Mutating a nanobody against Francisella glutaredoxin

The surface this nanobody covers on Francisella glutaredoxin is mostly helical, with methionine and phenylalanine side chains lying among small polar residues. The starting design reached it through two loops, CDR2 and CDR3. All structures and outcomes here were computed, with each effect judged by comparing predicted interfaces, and nothing was measured.

The target sequence: MKIEIFTRDGCPFCDMAVDMFKQNGIEFKETVLNDPIKRQEFYDQMNQDKRIQSNVRTVPQIFIDDEHIGGFSDLSKRSNEFFK

The starting nanobody: QVQLVESGGGSVQAGGSLRLSCAASGQTSEVKIFGWFRQAPGKEREGVAALLPDPRLTYYADSVKGRFTVSLDNAKNTVYLQMNSLKPEDTALYYCAATLEYTPKVLSEEGYGYWGQGTQVTVSA

Here is the predicted structure of the unmutated complex.
């Protein structure tokens, strides 16, 4: 299972998501988007992807096996699919 | 509408252990975070531990890390607080709390809308 999370510093829900991966022994790749220009480019790229179909303006954004899951609450709703 | 009933409090010598229980009823499937709080005489109520059921996450106050363990039995809708290596400073009224909303301030009481009546823990030297 391949997990990628996009975050920034000062993002409490990012911290919670990372804590969840760490506490459950889950390997993940974190990309920290502290540069506002790089972060906006990320949002623009996601919002142009027709498969995602969302107005993404926030972090964290989580991908599992290249599927866009969403943020912390989106992951939480689907946790049974991935973590048991 | 969530109801919470704590039990398991009592008196114990320093170094001892106690296990608190919090039986939840009502809309328990909507609970996002369970919290344990305590209030010692003359002090403000403080967060002790928190548990998010899904995904499973736990948090602890620094003063109890390594000594206390929070857990959840989904089948019984019961949250536990295992308290080991108890100190006189742990003497307090312990409350179970719940919220239906995610908050990153898991040990702050303002995030919780549902509370039990508390159970007393007394640790003698």
């Amino acid at each position: 299972m391949k997990i990628e999370i996009f975050t920034r510093d000062g993002c409490p829900f990012c911290d919670m998501a990372v804590d969840m991966f760490k506490q459950n022994g889950i390997e993940f790749k974190e990309t920290v988007l502290n540069d506002p220009i790089k972060r906006q480019e990320f949002y623009d790229q996601m919002n142009q992807d027709k498969r995602i179909q969302s107005n993404v303006r926030t972090v964290p954004q989580i991908f599992i096996d290249d599927e866009h899951i969403g943020g912390f609450s989106d992951l939480s709703k689907r946790s049974n699919e991935f973590f048991k | 509408q969530v109801q919470l009933v704590e039990s398991g409090g009592g008196s114990v010598q320093a170094g001892g252990s106690l296990r608190l229980s919090c039986a939840a009823s009502g809309q328990t499937s909507e609970v996002k975070i369970f919290g344990w709080f305590r209030q010692a005489p003359g002090k403000e109520r403080e967060g002790v531990a928190a548990l998010l059921p899904d995904p499973r996450l736990t948090y602890y106050a620094d003063s109890v890390k390594g000594r206390f363990t929070v857990s959840l039995d989904n089948a019984k809708n019961t949250v536990y607080l295992q308290m080991n290596s108890l100190k006189p400073e742990d003497t307090a009224l312990y409350y179970c709390a719940a919220t239906l909303e995610y908050t990153p301030k898991v040990l702050s009481e303002e995030g919780y809308g549902y509370w039990g009546q508390g159970t007393q823990v007394t640790v003698s030297a």

Residues are numbered sequentially along each chain, without an antibody numbering scheme. Each round mutated the running best and was compared with it.

Round 1 combined D54N, T58Y and P104S, and computed binding went down. In CDR2, N54 kept the hydrogen bond to target S79 and added one to N80, while Y58 preserved the backbone bond to target Q23. In CDR3, S104 still lay against target P12 and F13. The contacts do not explain the decline, and no single mutation can be blamed.

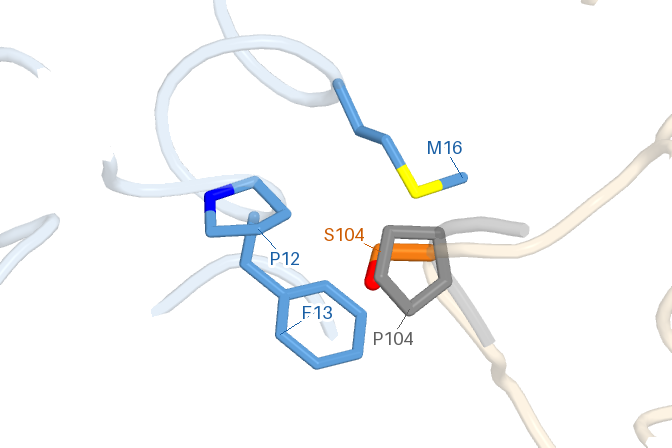
P104S beside target P12, F13 and M16, with the old side chain gray, the new one orange and the target's residues blue. In every panel, a dashed line is a polar contact in that particular model; some don't hold up in repeat predictions, and the text doesn't count them.

Round 2 tried P55S, which the calculation strongly disfavored. The proline had rested against target M20 and S76, but with serine the complex could not be modelled reliably. A polar hydroxyl may be unwelcome beside the methionine.

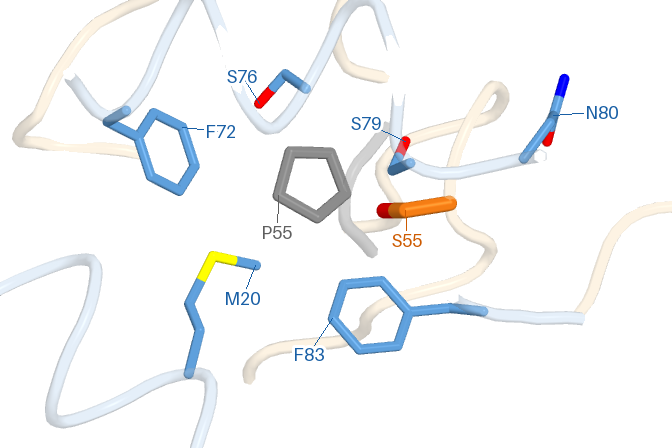
P55S with target M20, F72, S76, S79, N80 and F83.

In round 3, T58N made predicted binding much weaker. T58 had bonded to target Q23 through its backbone, which asparagine could also do in principle, yet no dependable pose emerged. Threonine's branched side chain may help hold that backbone in shape.

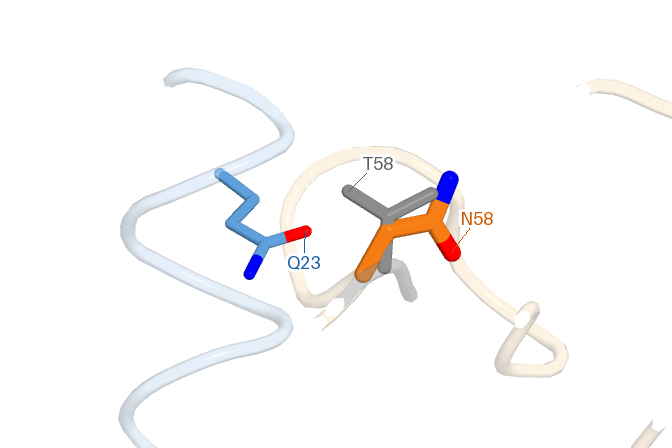
T58N near target Q23, with the variant laid onto the earlier design's pose.

D54E, in round 4, was predicted to be deleterious. The aspartate's hydrogen bond to target S79 disappeared, and glutamate only grazed S76, S79 and N80. The extra carbon probably carried the same charged group out of bonding position.

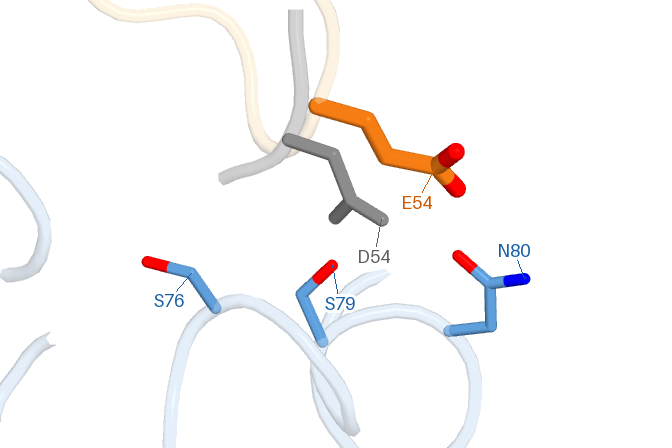
D54E with target S76, S79 and N80.

Round 5 tested T58L, and computed binding fell. Where threonine had made its backbone bond to target Q23, the leucine variant gave no trustworthy pose. Leucine, like asparagine, lacks a branch next to the backbone, which fits a structural role for threonine without proving it.

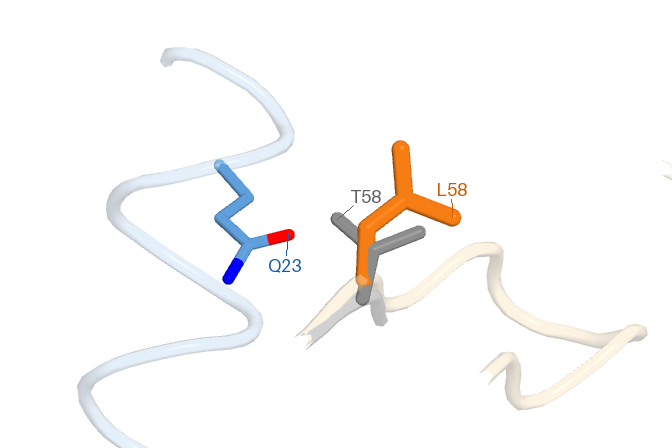
T58L beside target Q23.

Round 6 brought D54H, which the calculation favored. Aspartate had reached only target S79. Histidine hydrogen-bonded to S79, N80 and the backbone of F83 and K84, and it nestled against those same residues. A ring that offers both polar atoms and a flat face seems suited to this mixed patch at the target's C-terminus. D54H was carried forward.

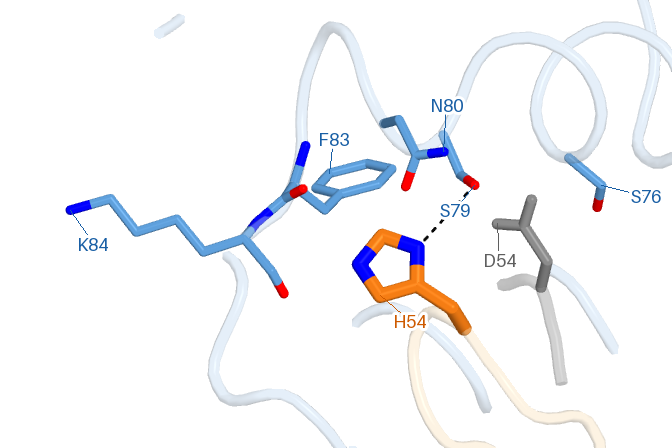
D54H with target S76, S79, N80, F83 and K84.

In round 7, K32E sent computed binding sharply down. This CDR1 lysine had no consistent contact with the target, yet reversing its charge left the pose uncertain. The contacts offer no explanation, though an effect on loop shape or overall charge is possible.

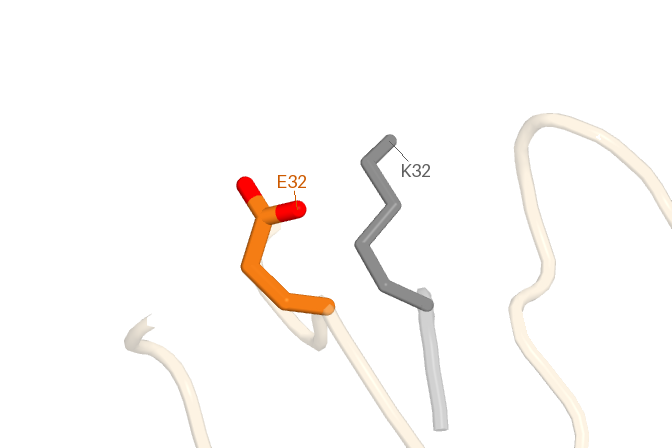
K32E, with no target residue close enough to be drawn.

With L52V in round 8, predicted binding was weaker. The CDR2 leucine had leaned on target M16 and F72, whereas valine just brushed M16, and binder H54 lost its backbone bond to target S79. Valine is probably too short to span this hydrophobic patch.

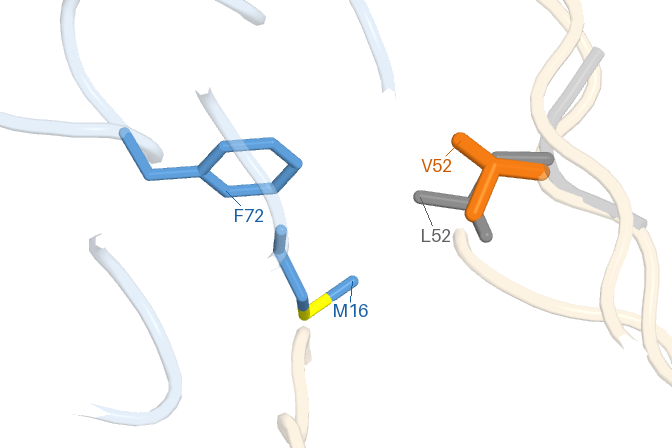
L52V with target M16 and F72.

Round 9 made the same substitution further along CDR2, L57V, and it was disfavored. Leucine had covered target D19, M20 and Q23, but valine kept only M20. Binder L52, H54 and Y102 also lost touch with target F72, K84 and S73, respectively, suggesting that the leucine helps seat the wider interface.

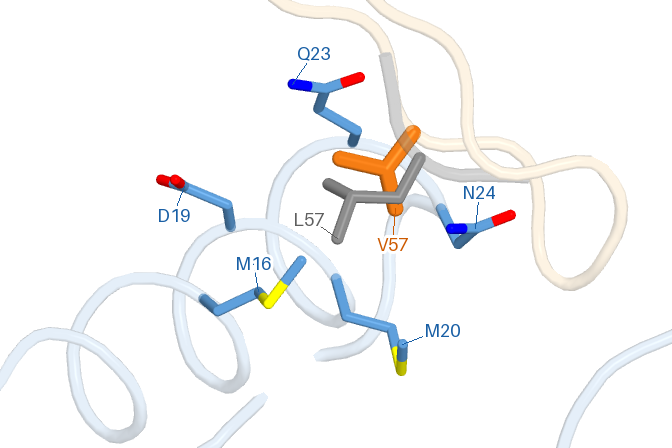
L57V with target M16, D19, M20, Q23 and N24.

R56N, in round 10, was predicted to be strongly deleterious. Arginine had made a backbone hydrogen bond to target N24, and the asparagine variant could not be placed with any certainty. A backbone bond alone does not explain why the side chain mattered so much.

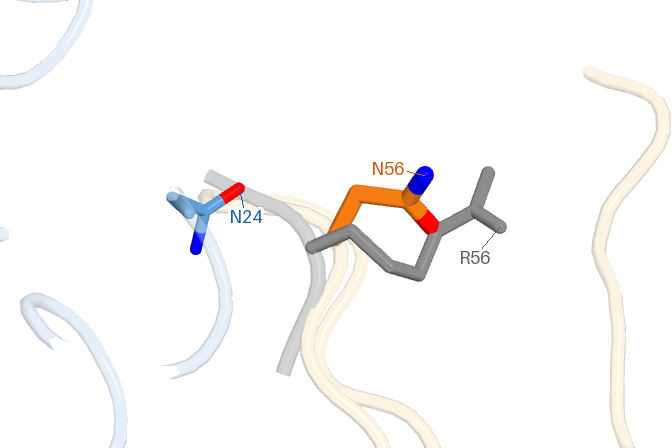
R56N near target N24, with the variant laid onto the earlier design's pose.

Round 11 tried L57S, and predicted binding was far weaker. In place of leucine's packing on target D19, M20 and Q23, serine made only glancing contact with M20, Q23 and N24. Binder Y59 lost its hydrogen bond to target D19, while Y102 and P104 slipped off target S73 and M16. Serine did worse than valine, consistent with a need for both reach and hydrophobicity.

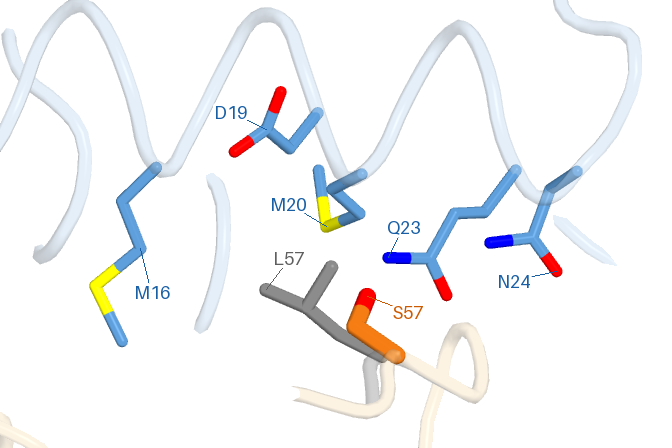
L57S with target M16, D19, M20, Q23 and N24.

Round 12 combined R56Y, L57I and P104L, and computed binding dropped steeply. The original residues had supplied the backbone bond to target N24, the packing around M20 and the cover over P12, F13 and M16. The variant had no reliable pose, so the damage cannot be traced to any one change.

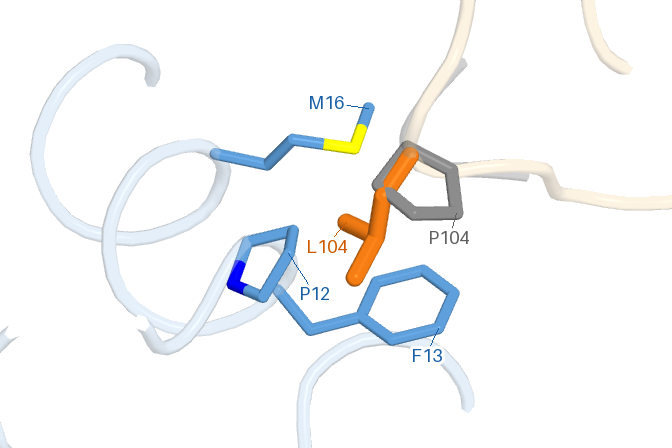
P104L near target P12, F13 and M16, with the variant laid onto the earlier design's pose.

In round 13, P55A was predicted to be beneficial. Proline had by then been touching target M20, S79 and F83, while alanine sat against M20 and F72. Binder R56 gained a hydrogen bond to target N80 and packing against F83, and L57 reached target M16. In exchange, binder L52 left target M16 and F72, and H54 gave up a hydrogen bond to S79.

A small nonpolar residue seems to have let the loop settle differently. The contrast with serine points to the hydroxyl as the earlier problem, although serine was tested before H54 was present. P55A joined D54H in the running best.

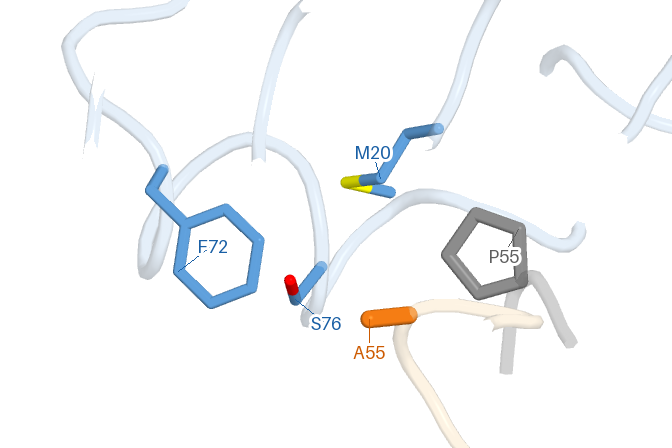
P55A with target M20, F72 and S76, with the old binder laid onto the new pose.

V106T, in round 14, was predicted to be about neutral. The CDR3 valine only skimmed target M16, and the similarly sized threonine did the same, so there was apparently little contact to lose. The running best kept valine.

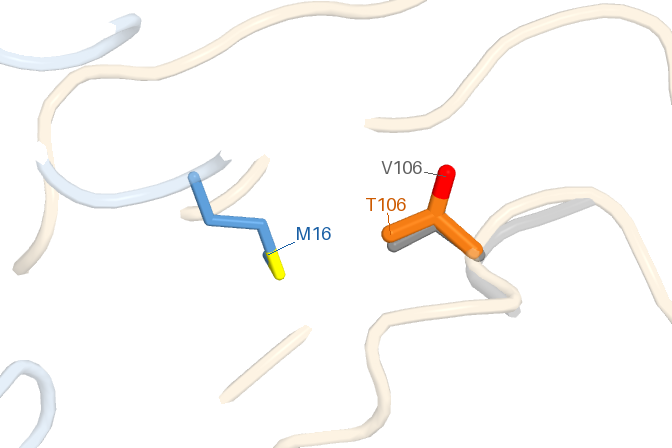
V106T beside target M16.

Round 15 tested R56G, which was heavily disfavored by the calculation. Besides its backbone bond to target N24, arginine now bonded to N80 and the backbone of F83, and lay against F83 as well. With glycine there was no credible pose. Removing the side chain forfeits that reach and may also loosen the loop.

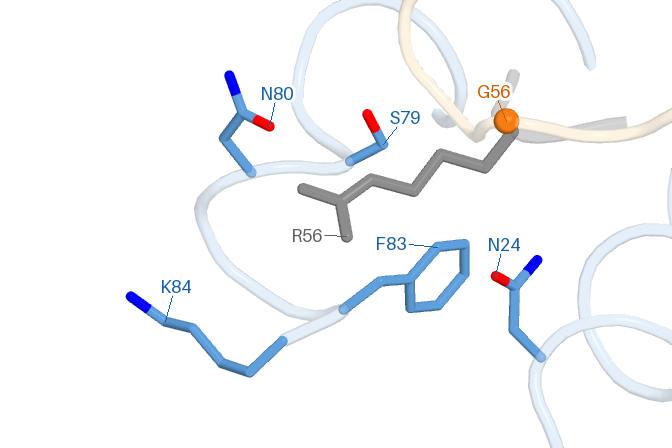
R56G near target N24, S79, N80, F83 and K84, with the variant laid onto the earlier design's pose.

G113N, in round 16, left computed binding essentially unchanged. Neither residue at this CDR3 position made lasting contact with the target, and the mutation was not kept.

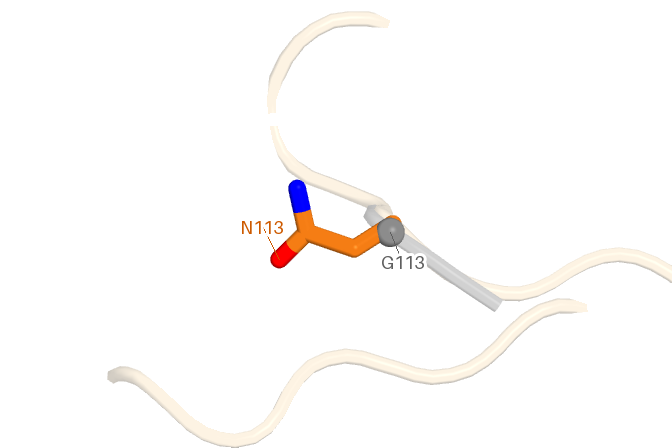
G113N, with no target residue near enough to be drawn.

Round 17 combined L100R, V106F and E110S in CDR3, and computed binding went up. Positions 100 and 110 had no persistent target contact before or after. F106 pressed against target M16, which valine had hardly reached. Aromatic packing on methionine is a plausible source of the gain, but the other mutations made the binder more positive, and no variant separated these effects. All three were kept.

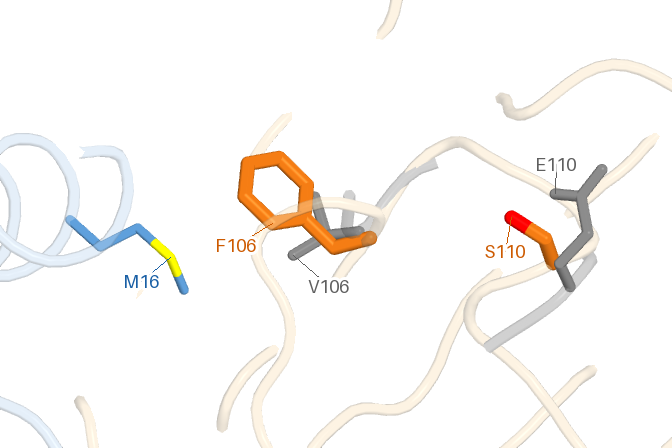
V106F and E110S, with target M16.

That design was the best overall, carrying D54H, P55A, L100R, V106F and E110S. Its interface was modelled with confidence, and its predicted binding was far stronger than at the start.

The final nanobody: QVQLVESGGGSVQAGGSLRLSCAASGQTSEVKIFGWFRQAPGKEREGVAALLPHARLTYYADSVKGRFTVSLDNAKNTVYLQMNSLKPEDTALYYCAATREYTPKFLSESGYGYWGQGTQVTVSA

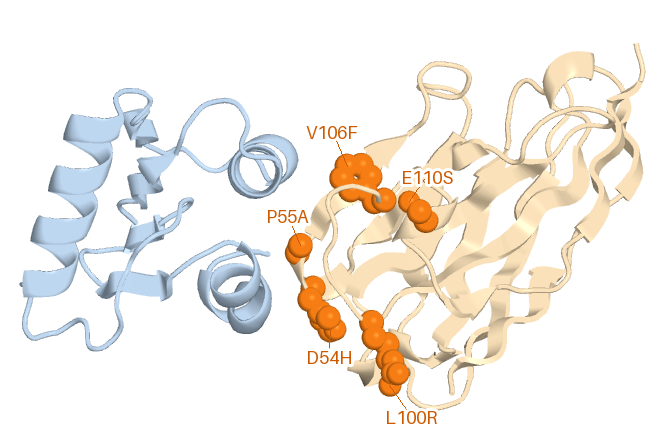
The whole final complex, with the target pale blue, the binder pale orange and the side chains that differ from the start as orange spheres.

For this target, the predictions favor nonpolar cover over M16, M20 and F72. On the binder, that means a full-length leucine at 57 and a small alanine at 55, with phenylalanine at 106 supported only as part of a combination. Leucine was also preferred to valine at 52, though that was tested before its contacts faded. Binder Y102 lies over target F13, F72, S73 and S76, and P104 over P12 and F13, but Y102 was never mutated and P104 never alone.

Around that center, the predictions favor hydrogen bonding. Histidine at binder position 54 holds target S79 through a backbone bond, and a long arginine at 56 links target N24, N80 and the C-terminal F83 and K84. Threonine at 58 keeps the backbone bond to target Q23, and the untested Y59 bonds to target D19. They argue against shortening 52, 56 or 57, putting serine at 55 or glutamate at 54, and replacing T58 with asparagine or leucine. They also disfavor glutamate at binder position 32, even though the lysine there had no steady hold on the target.